# Mutating a minibinder against a bacterial nuclease

The starting design is a 75-residue helical minibinder that rests its third and fourth helices against a putative bacterial pre-16S rRNA nuclease.

Target sequence: MAKIIGLDLGSKTCGIAISDALQMIARALTTVRFESDDYEACLQEVLKILQEQKVKEVVLGLPKHMNGDIGVRGQISIDFSKMLEEHGIQVKLWDERLTTVSAERLLIQGDVSRKKRKKIIDQMAAVQILQSYLDHKGGGF

Starting design: QELEKIAKEIEKILKEAMETGMGDEELYNAFKNFMDKLSEEAAFELAYYFLHNPKYAPYGYRFSRLFIRYVREKQ

Modelled complex:
Amino acid sequence: MAKIIGLDLGSKTCGIAISDALQMIARALTTVRFESDDYEACLQEVLKILQEQKVKEVVLGLPKHMNGDIGVRGQISIDFSKMLEEHGIQVKLWDERLTTVSAERLLIQGDVSRKKRKKIIDQMAAVQILQSYLDHKGGGF
Amino acid sequence: QELEKIAKEIEKILKEAMETGMGDEELYNAFKNFMDKLSEEAAFELAYYFLHNPKYAPYGYRFSRLFIRYVREKQ
């Protein structure tokens, strides 16, 4: 089986996780940084990683409000999924409400240490998203 | 060296929980008690080391869940 990549898309960073070839275990891969809200730049970096890893399936976190409504962040993720699909990538949007860390709660520690901490937290969020999908997929099949 | 010793202790906690079917709260309390012995800086250094070391990949999801909760509760 091919590997799957998981994405936690933020306004300035995108956390990336990758599965094994048997699609059982998600692991942290890297964090893409880009100018605030420059999703075209983010797209190009993500596409480069997808090509390098030979991955054509992506699980993209879909942030929702706790009442289930899709807000601005959710719509941005939906739009990003369409950009990926235009490049031949299969995208699964995955609900973040029960499996994701809010990076906003960790941004209150502003300093150089905060940037290092944010990178690993973004990758953890991507791992949570991807692993939740893999577990559901395995359990549903 | 020092991170590896710490990472092995975390692996032991996670492995035991998986083998014994330890409940979520019992596991978190064991994890929290261990992490409380570390400075905040050491905890994040451990997190990076653990998640990027292939040896610990099978525990990545569980570690991430516990660590994220731990950081949230410290805020």

Binder helix 3 sets Glu40 and Glu41 against the target's Arg117, and Phe44, Tyr48 and Leu51 along the target's Ile120. Helix 4 gathers Phe63, Ser64, Phe67 and Ile68 around the target's Met124, while its Tyr61 meets the target's Gln128 and Gln131.

Every structure and binding verdict here is computed, not measured. Each round mutates the current lead, initially the starting design. Residues belong to the binder unless marked as the target's.

## Round 1: F44W/H52N/G60Q

Does F44W/H52N/G60Q bring about stronger predicted binding than the starting design?

Result: Yes, far stronger, and this becomes the current lead. In helix 3, Trp44 offers a larger ring to the same target residues, Arg117, Ile120 and Ile121, while Asn52 gives up histidine's hydrogen bond to target Gln123. In helix 4, Gln60 reaches where glycine could not, lying against target Arg27 and hydrogen-bonding to the backbone of target Ala28. Glu45 also gains a salt bridge to target Lys116. No single mutation can take the credit.

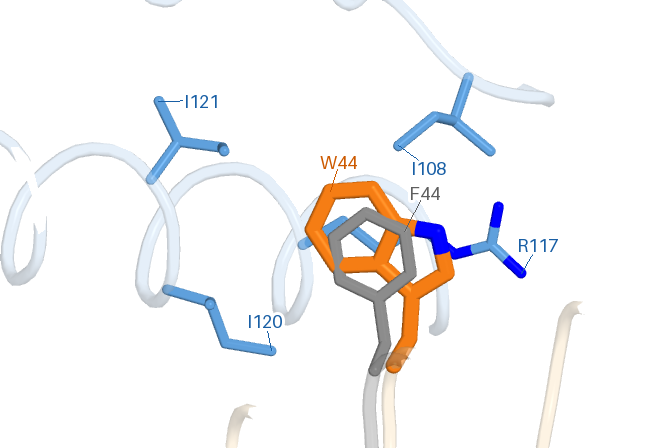
F44W beside target Ile108, Arg117, Ile120 and Ile121, with the old side chain gray, the new one orange and target residues blue. These views use one predicted model apiece and draw its polar contacts as dashes; the text follows the consensus of the predictions, so the two can differ.

## Round 2: N52H/Y61W

Does the N52H/Y61W variant enhance modelled binding?

Result: No, it reduces it, and the lead stays. His52 recovers the hydrogen bond to target Gln123. Trp61 keeps tyrosine's partners, target Gln128 and Gln131, and adds hydrogen bonds to the former. These gains do not explain the decline.

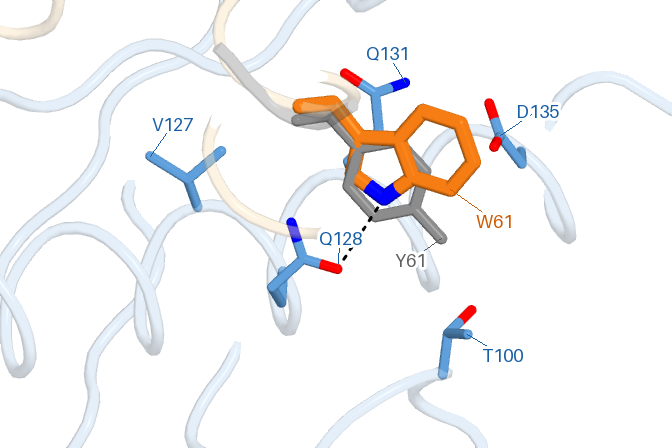
Y61W near target Gln128, Gln131 and Asp135.

## Round 3: Y48D/P58K

Would Y48D/P58K make predicted binding worse or better?

Result: Neither, so the lead stays. Asp48 still touches target Lys116 and Ile120 and now forms a salt bridge with the lysine. In helix 4, Lys58 meets target Ile25, which proline only grazed. Charge pairing may simply offset the lost aromatic surface.

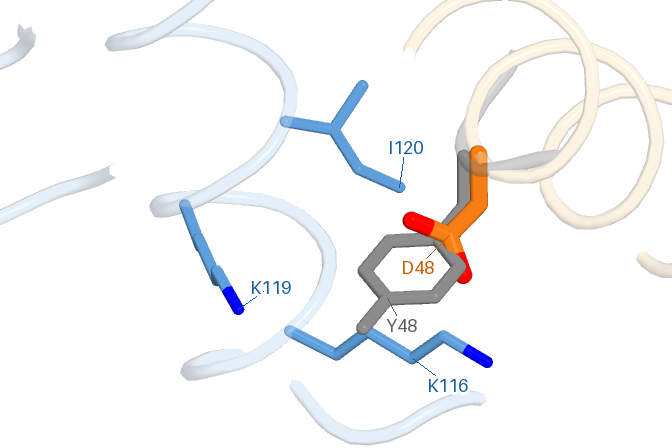
Y48D beside target Lys116, Lys119 and Ile120.

## Round 4: Q60M/F67Y/Q75M

Would dropping Q60M/F67Y/Q75M from the panel mean missing a better predicted binder?

Result: No, binding is expected to decline sharply, and the lead stays. Met60 still lies against target Arg27 but has no amide to bond with the backbone of target Ala28. Tyr67 brings a hydroxyl to the nonpolar contact with target Met124, and the terminal residue 75 shifts from target Leu106 to Leu107. The missing hydrogen bond is one plausible cause.

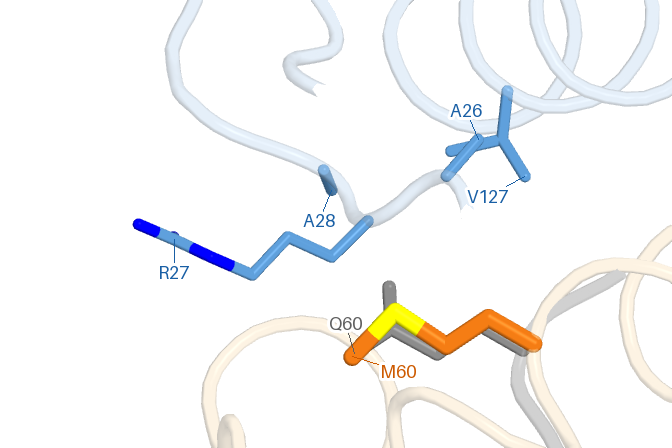
Q60M near target Ala26, Arg27, Ala28 and Val127.

## Round 5: Y48D/I68M

Is Y48D/I68M a stronger or weaker predicted binder than the current lead?

Result: A stronger one, and it becomes the lead. Asp48 again pairs with target Lys116. Ile68 touched only target Met124, whereas the longer, flexible Met68 also reaches target Glu104 and Ile121. Since Y48D brought no gain alongside P58K, methionine is the likelier contributor, though it is never tested alone.

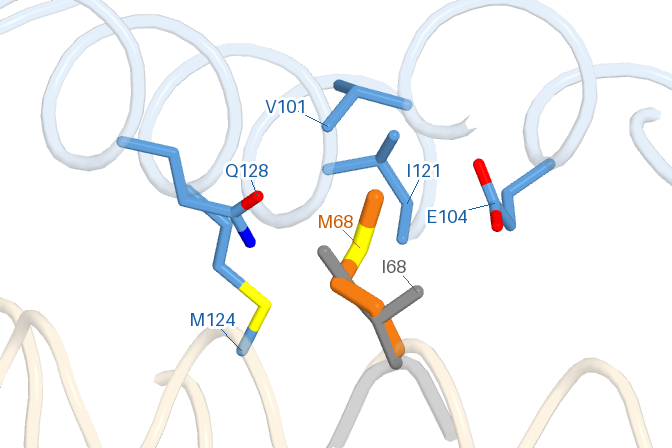
I68M among target Glu104, Ile121 and Met124.

## Round 6: W44I/S64F

Does W44I/S64F improve the modelled fit to the target?

Result: No, predicted binding is far worse, and the lead stays. The complex cannot be modelled reliably, so the new contacts are unknown. Isoleucine may cover too little of target Arg117, Ile120 and Ile121, or phenylalanine may crowd the spot where small Ser64 meets target Met124 and Gln128.

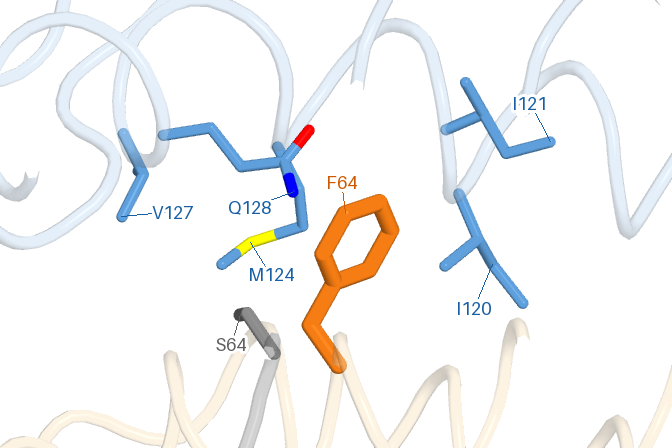
S64F near target Met124, Val127 and Gln128.

## Round 7: E45S

Does E45S bring about stronger predicted binding than the current lead?

Result: No, it weakens, and the lead stays. Glu45 in helix 3 forms a salt bridge with target Lys116, while the short, neutral serine makes no lasting contact. The charge pair appears to matter.

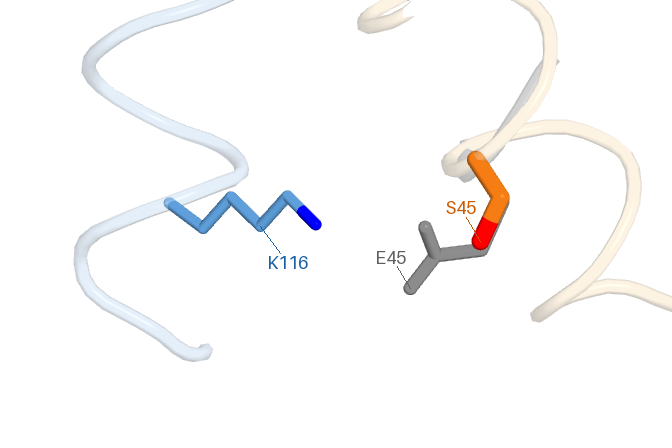
E45S beside target Lys116.

## Round 8: E40R

Does the E40R variant enhance computed binding?

Result: No, it reduces it, and the lead stays. Glu40 rests against target Arg117 and pairs with its charge. Arg40 loses both interactions, probably through repulsion, and a new salt bridge between Asp48 and target Lys119 does not compensate.

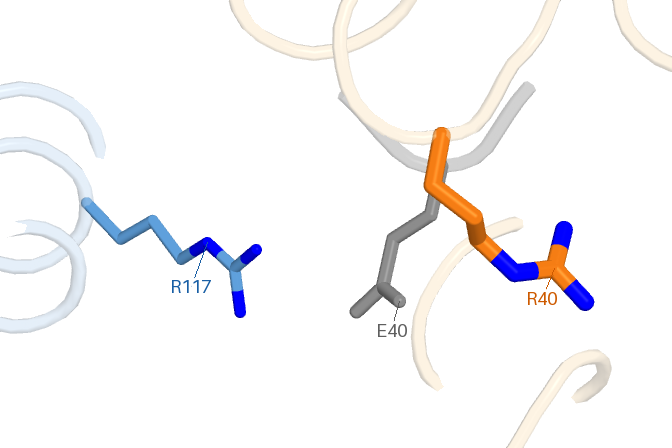
E40R beside target Arg117.

## Round 9: Y61F

Would Y61F make predicted binding worse or better?

Result: Neither, so the lead stays. Phenylalanine keeps the ring against target Gln128 and Gln131. A backbone hydrogen bond to that Gln128 appears, while Ser64 loses touch with it. Tyrosine's hydroxyl seems dispensable.

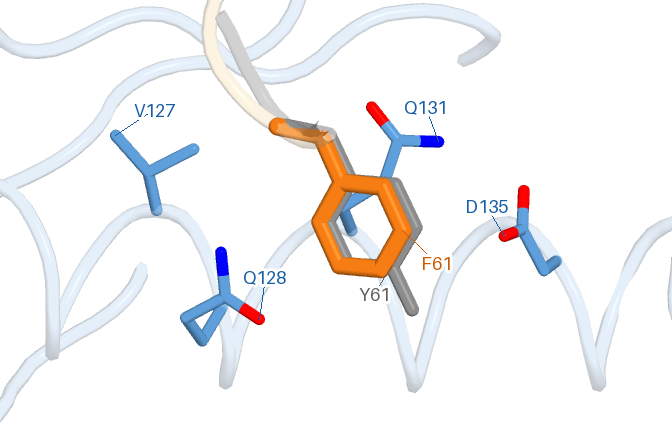
Y61F near target Val127, Gln128 and Gln131.

## Round 10: Y61L

Would leaving out Y61L mean missing a better predicted binder?

Result: No, modelled binding falls steeply, and the lead stays. Leucine still touches target Gln128 and Gln131, but Ser64 and Arg65 both lose contact with the former. Given phenylalanine's result, a flat ring probably suits these amide side chains better than a branched group does.

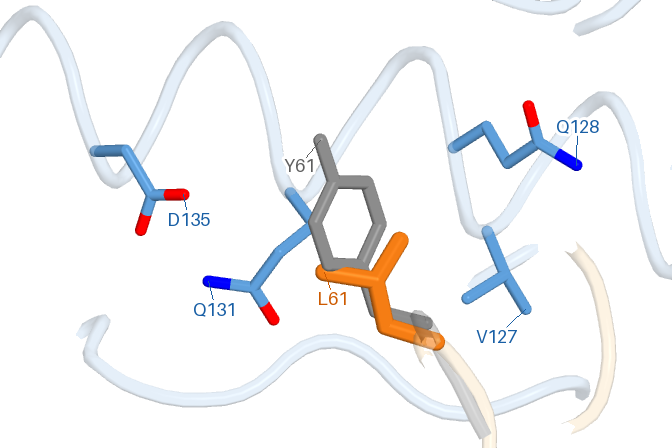
Y61L near target Val127, Gln128 and Gln131.

## Round 11: R65I

Is R65I a stronger or weaker predicted binder than the current lead?

Result: A stronger one, and it becomes the lead. Like arginine, Ile65 in helix 4 lies against target Gln128. Neighbouring Ser64 now hydrogen-bonds to that glutamine, although Asp48 slips away from target Lys116. A compact, uncharged side chain may let the glutamine settle more favorably.

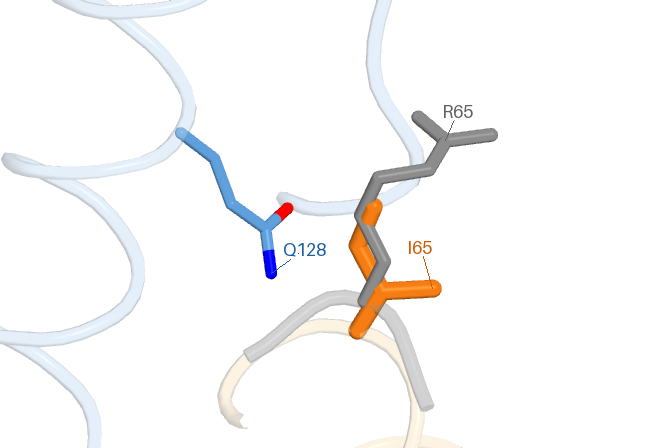
R65I beside target Gln128.

## Round 12: P58L/R62K

Does P58L/R62K improve the modelled fit to the target?

Result: No, predicted binding worsens, and the lead stays. Leu58 makes fuller contact with target Ile25 than proline does, and position 62 in helix 4 has no stable target partner either way. Asp48 regains target Lys116, while Arg72 loses contact with target Glu104. The contacts give no clear cause.

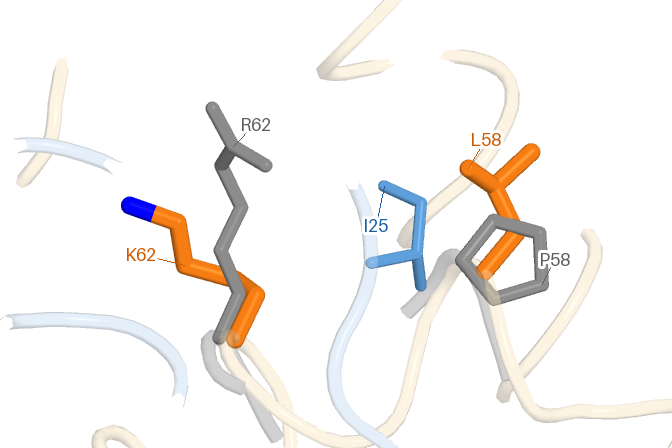
P58L and R62K, with target Ile25.

## Round 13: L51I/P58L/F63L

Does L51I/P58L/F63L bring about stronger predicted binding than the current lead?

Result: No, it weakens, and the lead stays. Ile51 keeps leucine's contacts with target Ala28 and Met124, and Leu58 again meets target Ile25. Leu63, however, only brushes the target Met124 that phenylalanine rested against. That is a possible cause, though this round cannot separate the mutations.

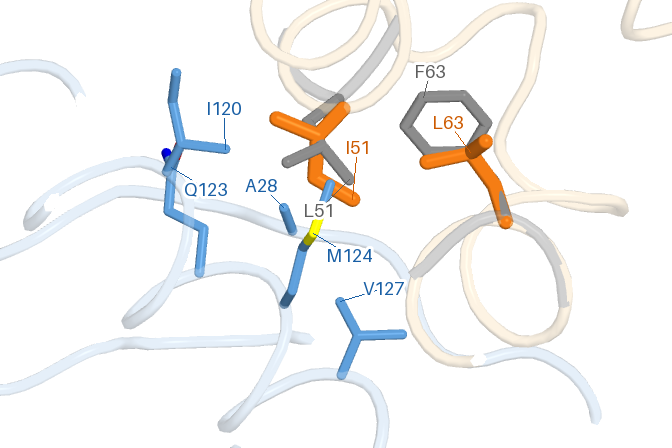
L51I and F63L near target Ala28, Ile120 and Met124.

## Round 14: D48E/L51I

Does the D48E/L51I variant enhance computed binding?

Result: No, it is about the same, and the lead stays. The longer Glu48 keeps target Ile120 and forms a salt bridge with target Lys116. Ile51 preserves leucine's contacts, and Asn52 hydrogen-bonds to target Gln123. These conservative swaps add polar contacts without a net benefit.

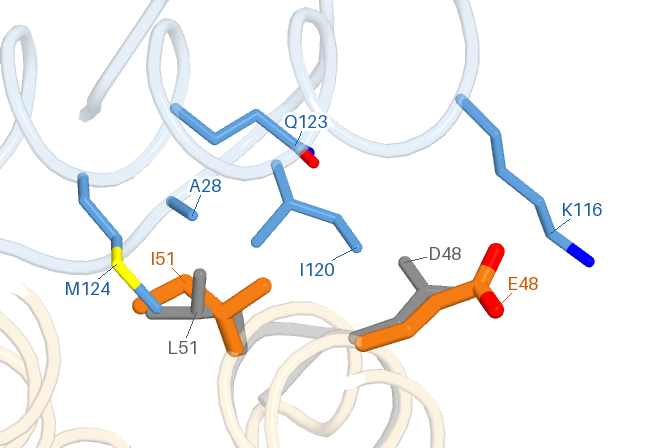
L51I and D48E near target Ala28, Lys116, Ile120 and Met124.

## Round 15: F63L

Would F63L alone make predicted binding worse or better?

Result: Worse, so the lead stays. The smaller leucine loses contact with target Met124. Aromatic rings sit well against methionine, and losing this one could also account for the decline in round 13.

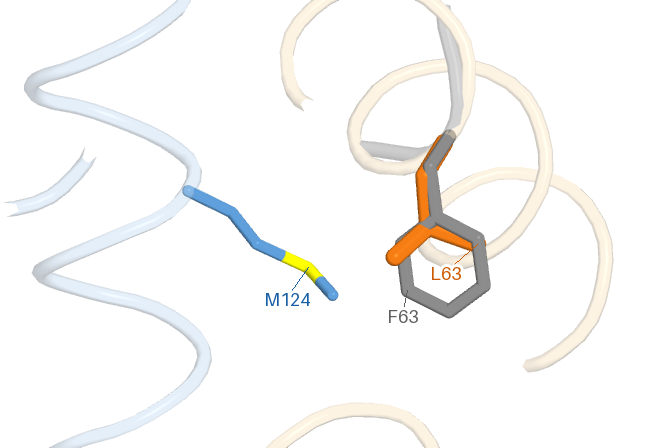
F63L beside target Met124.

## Round 16: K12G/L51I

Would dropping K12G/L51I mean missing a better predicted binder?

Result: No, it is expected to bind about the same, and the lead stays. Position 12, in helix 1, has no target partner before or after. Ile51 keeps target Met124 and trades target Ala28 for Gln123, again suggesting that either branched side chain serves.

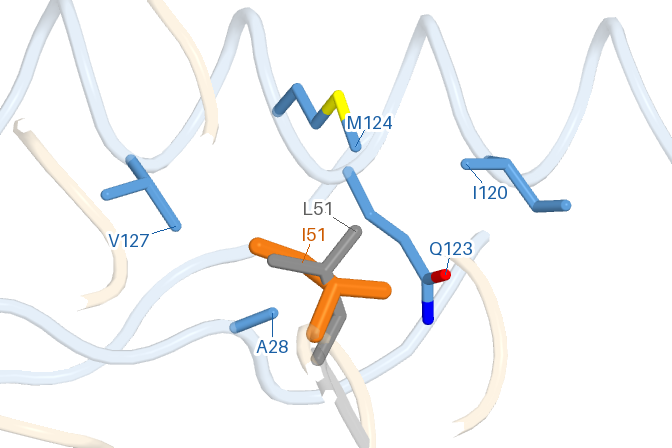
L51I near target Ala28, Gln123 and Met124.

## Round 17: E41Q/Q60F

Is E41Q/Q60F a stronger or weaker predicted binder than the current lead?

Result: A far weaker one, and the lead stays. Neutral Gln41 loses the salt bridge to target Arg117. Phe60 touches target Arg27 but cannot hydrogen-bond to the backbone of target Ala28, and Leu51 and Ala57 lose their contacts in that strand. Either mutation could be responsible.

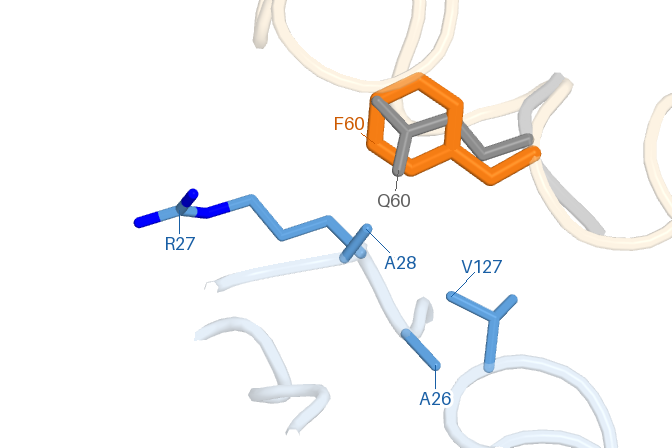
Q60F near target Ala26, Arg27, Ala28 and Val127.

## Round 18: A47L/Q60I/Q75E

Does A47L/Q60I/Q75E improve the modelled fit to the target?

Result: No, predicted binding is far worse, and the lead stays. Leu47 in helix 3 reaches target Ile120 more fully than alanine, while Glu75 loses a faint contact with target Leu107. Ile60 gives up target Arg27 and the backbone hydrogen bond, and Ala57, Phe63 and Ile65 also lose contacts. Every replacement of Gln60 accompanies a large decline, although always with other mutations.

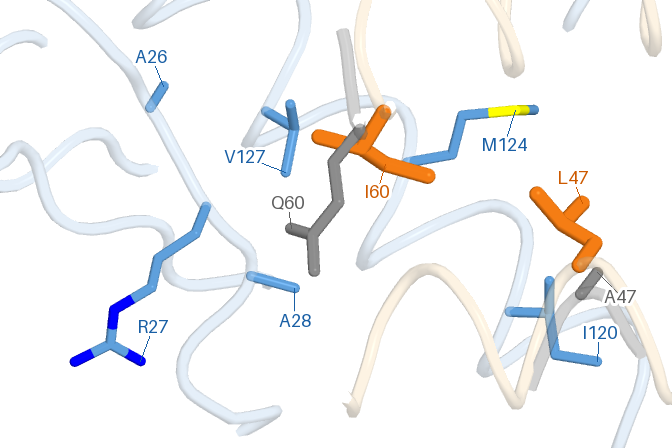
Q60I and A47L near target Ala26, Arg27, Ala28, Ile120 and Met124.

## The resulting design

The overall best is the round 11 lead, carrying F44W/Y48D/H52N/G60Q/R65I/I68M. It is predicted to bind far better than the start, and its interface is modelled with confidence.

Final sequence: QELEKIAKEIEKILKEAMETGMGDEELYNAFKNFMDKLSEEAAWELADYFLNNPKYAPYQYRFSILFMRYVREKQ

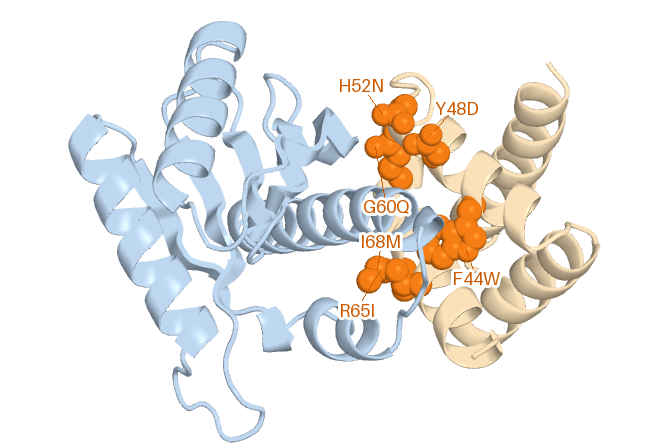
The final complex, with the target pale blue, the binder pale orange and side chains that differ from the start as orange spheres.

## What this target wants

The predictions favor a nonpolar core over the target's Ile120, Ile121 and Met124: tryptophan at binder position 44, leucine or isoleucine at 51, phenylalanine at 63 and 67, and methionine at 68. Of these, only Phe63 is tested alone.

Around that core, they favor glutamates at 40, 45 and probably 41, facing the target's Arg117 and Lys116, with either acid tolerated at 48. Glutamine at 60 appears to anchor the binder to the backbone of target Ala28. Near the target's Gln128 and Gln131, the models prefer tyrosine or phenylalanine at 61, isoleucine at 65 and probably a small serine at 64.

The predictions argue against a positive charge at 40, serine at 45, and leucine in place of the ring at 61 or 63. Less certainly, because these mutations come in combinations, they argue against nonpolar residues at 60, leucine at 58, tryptophan at 61, and shrinking 44 while enlarging 64.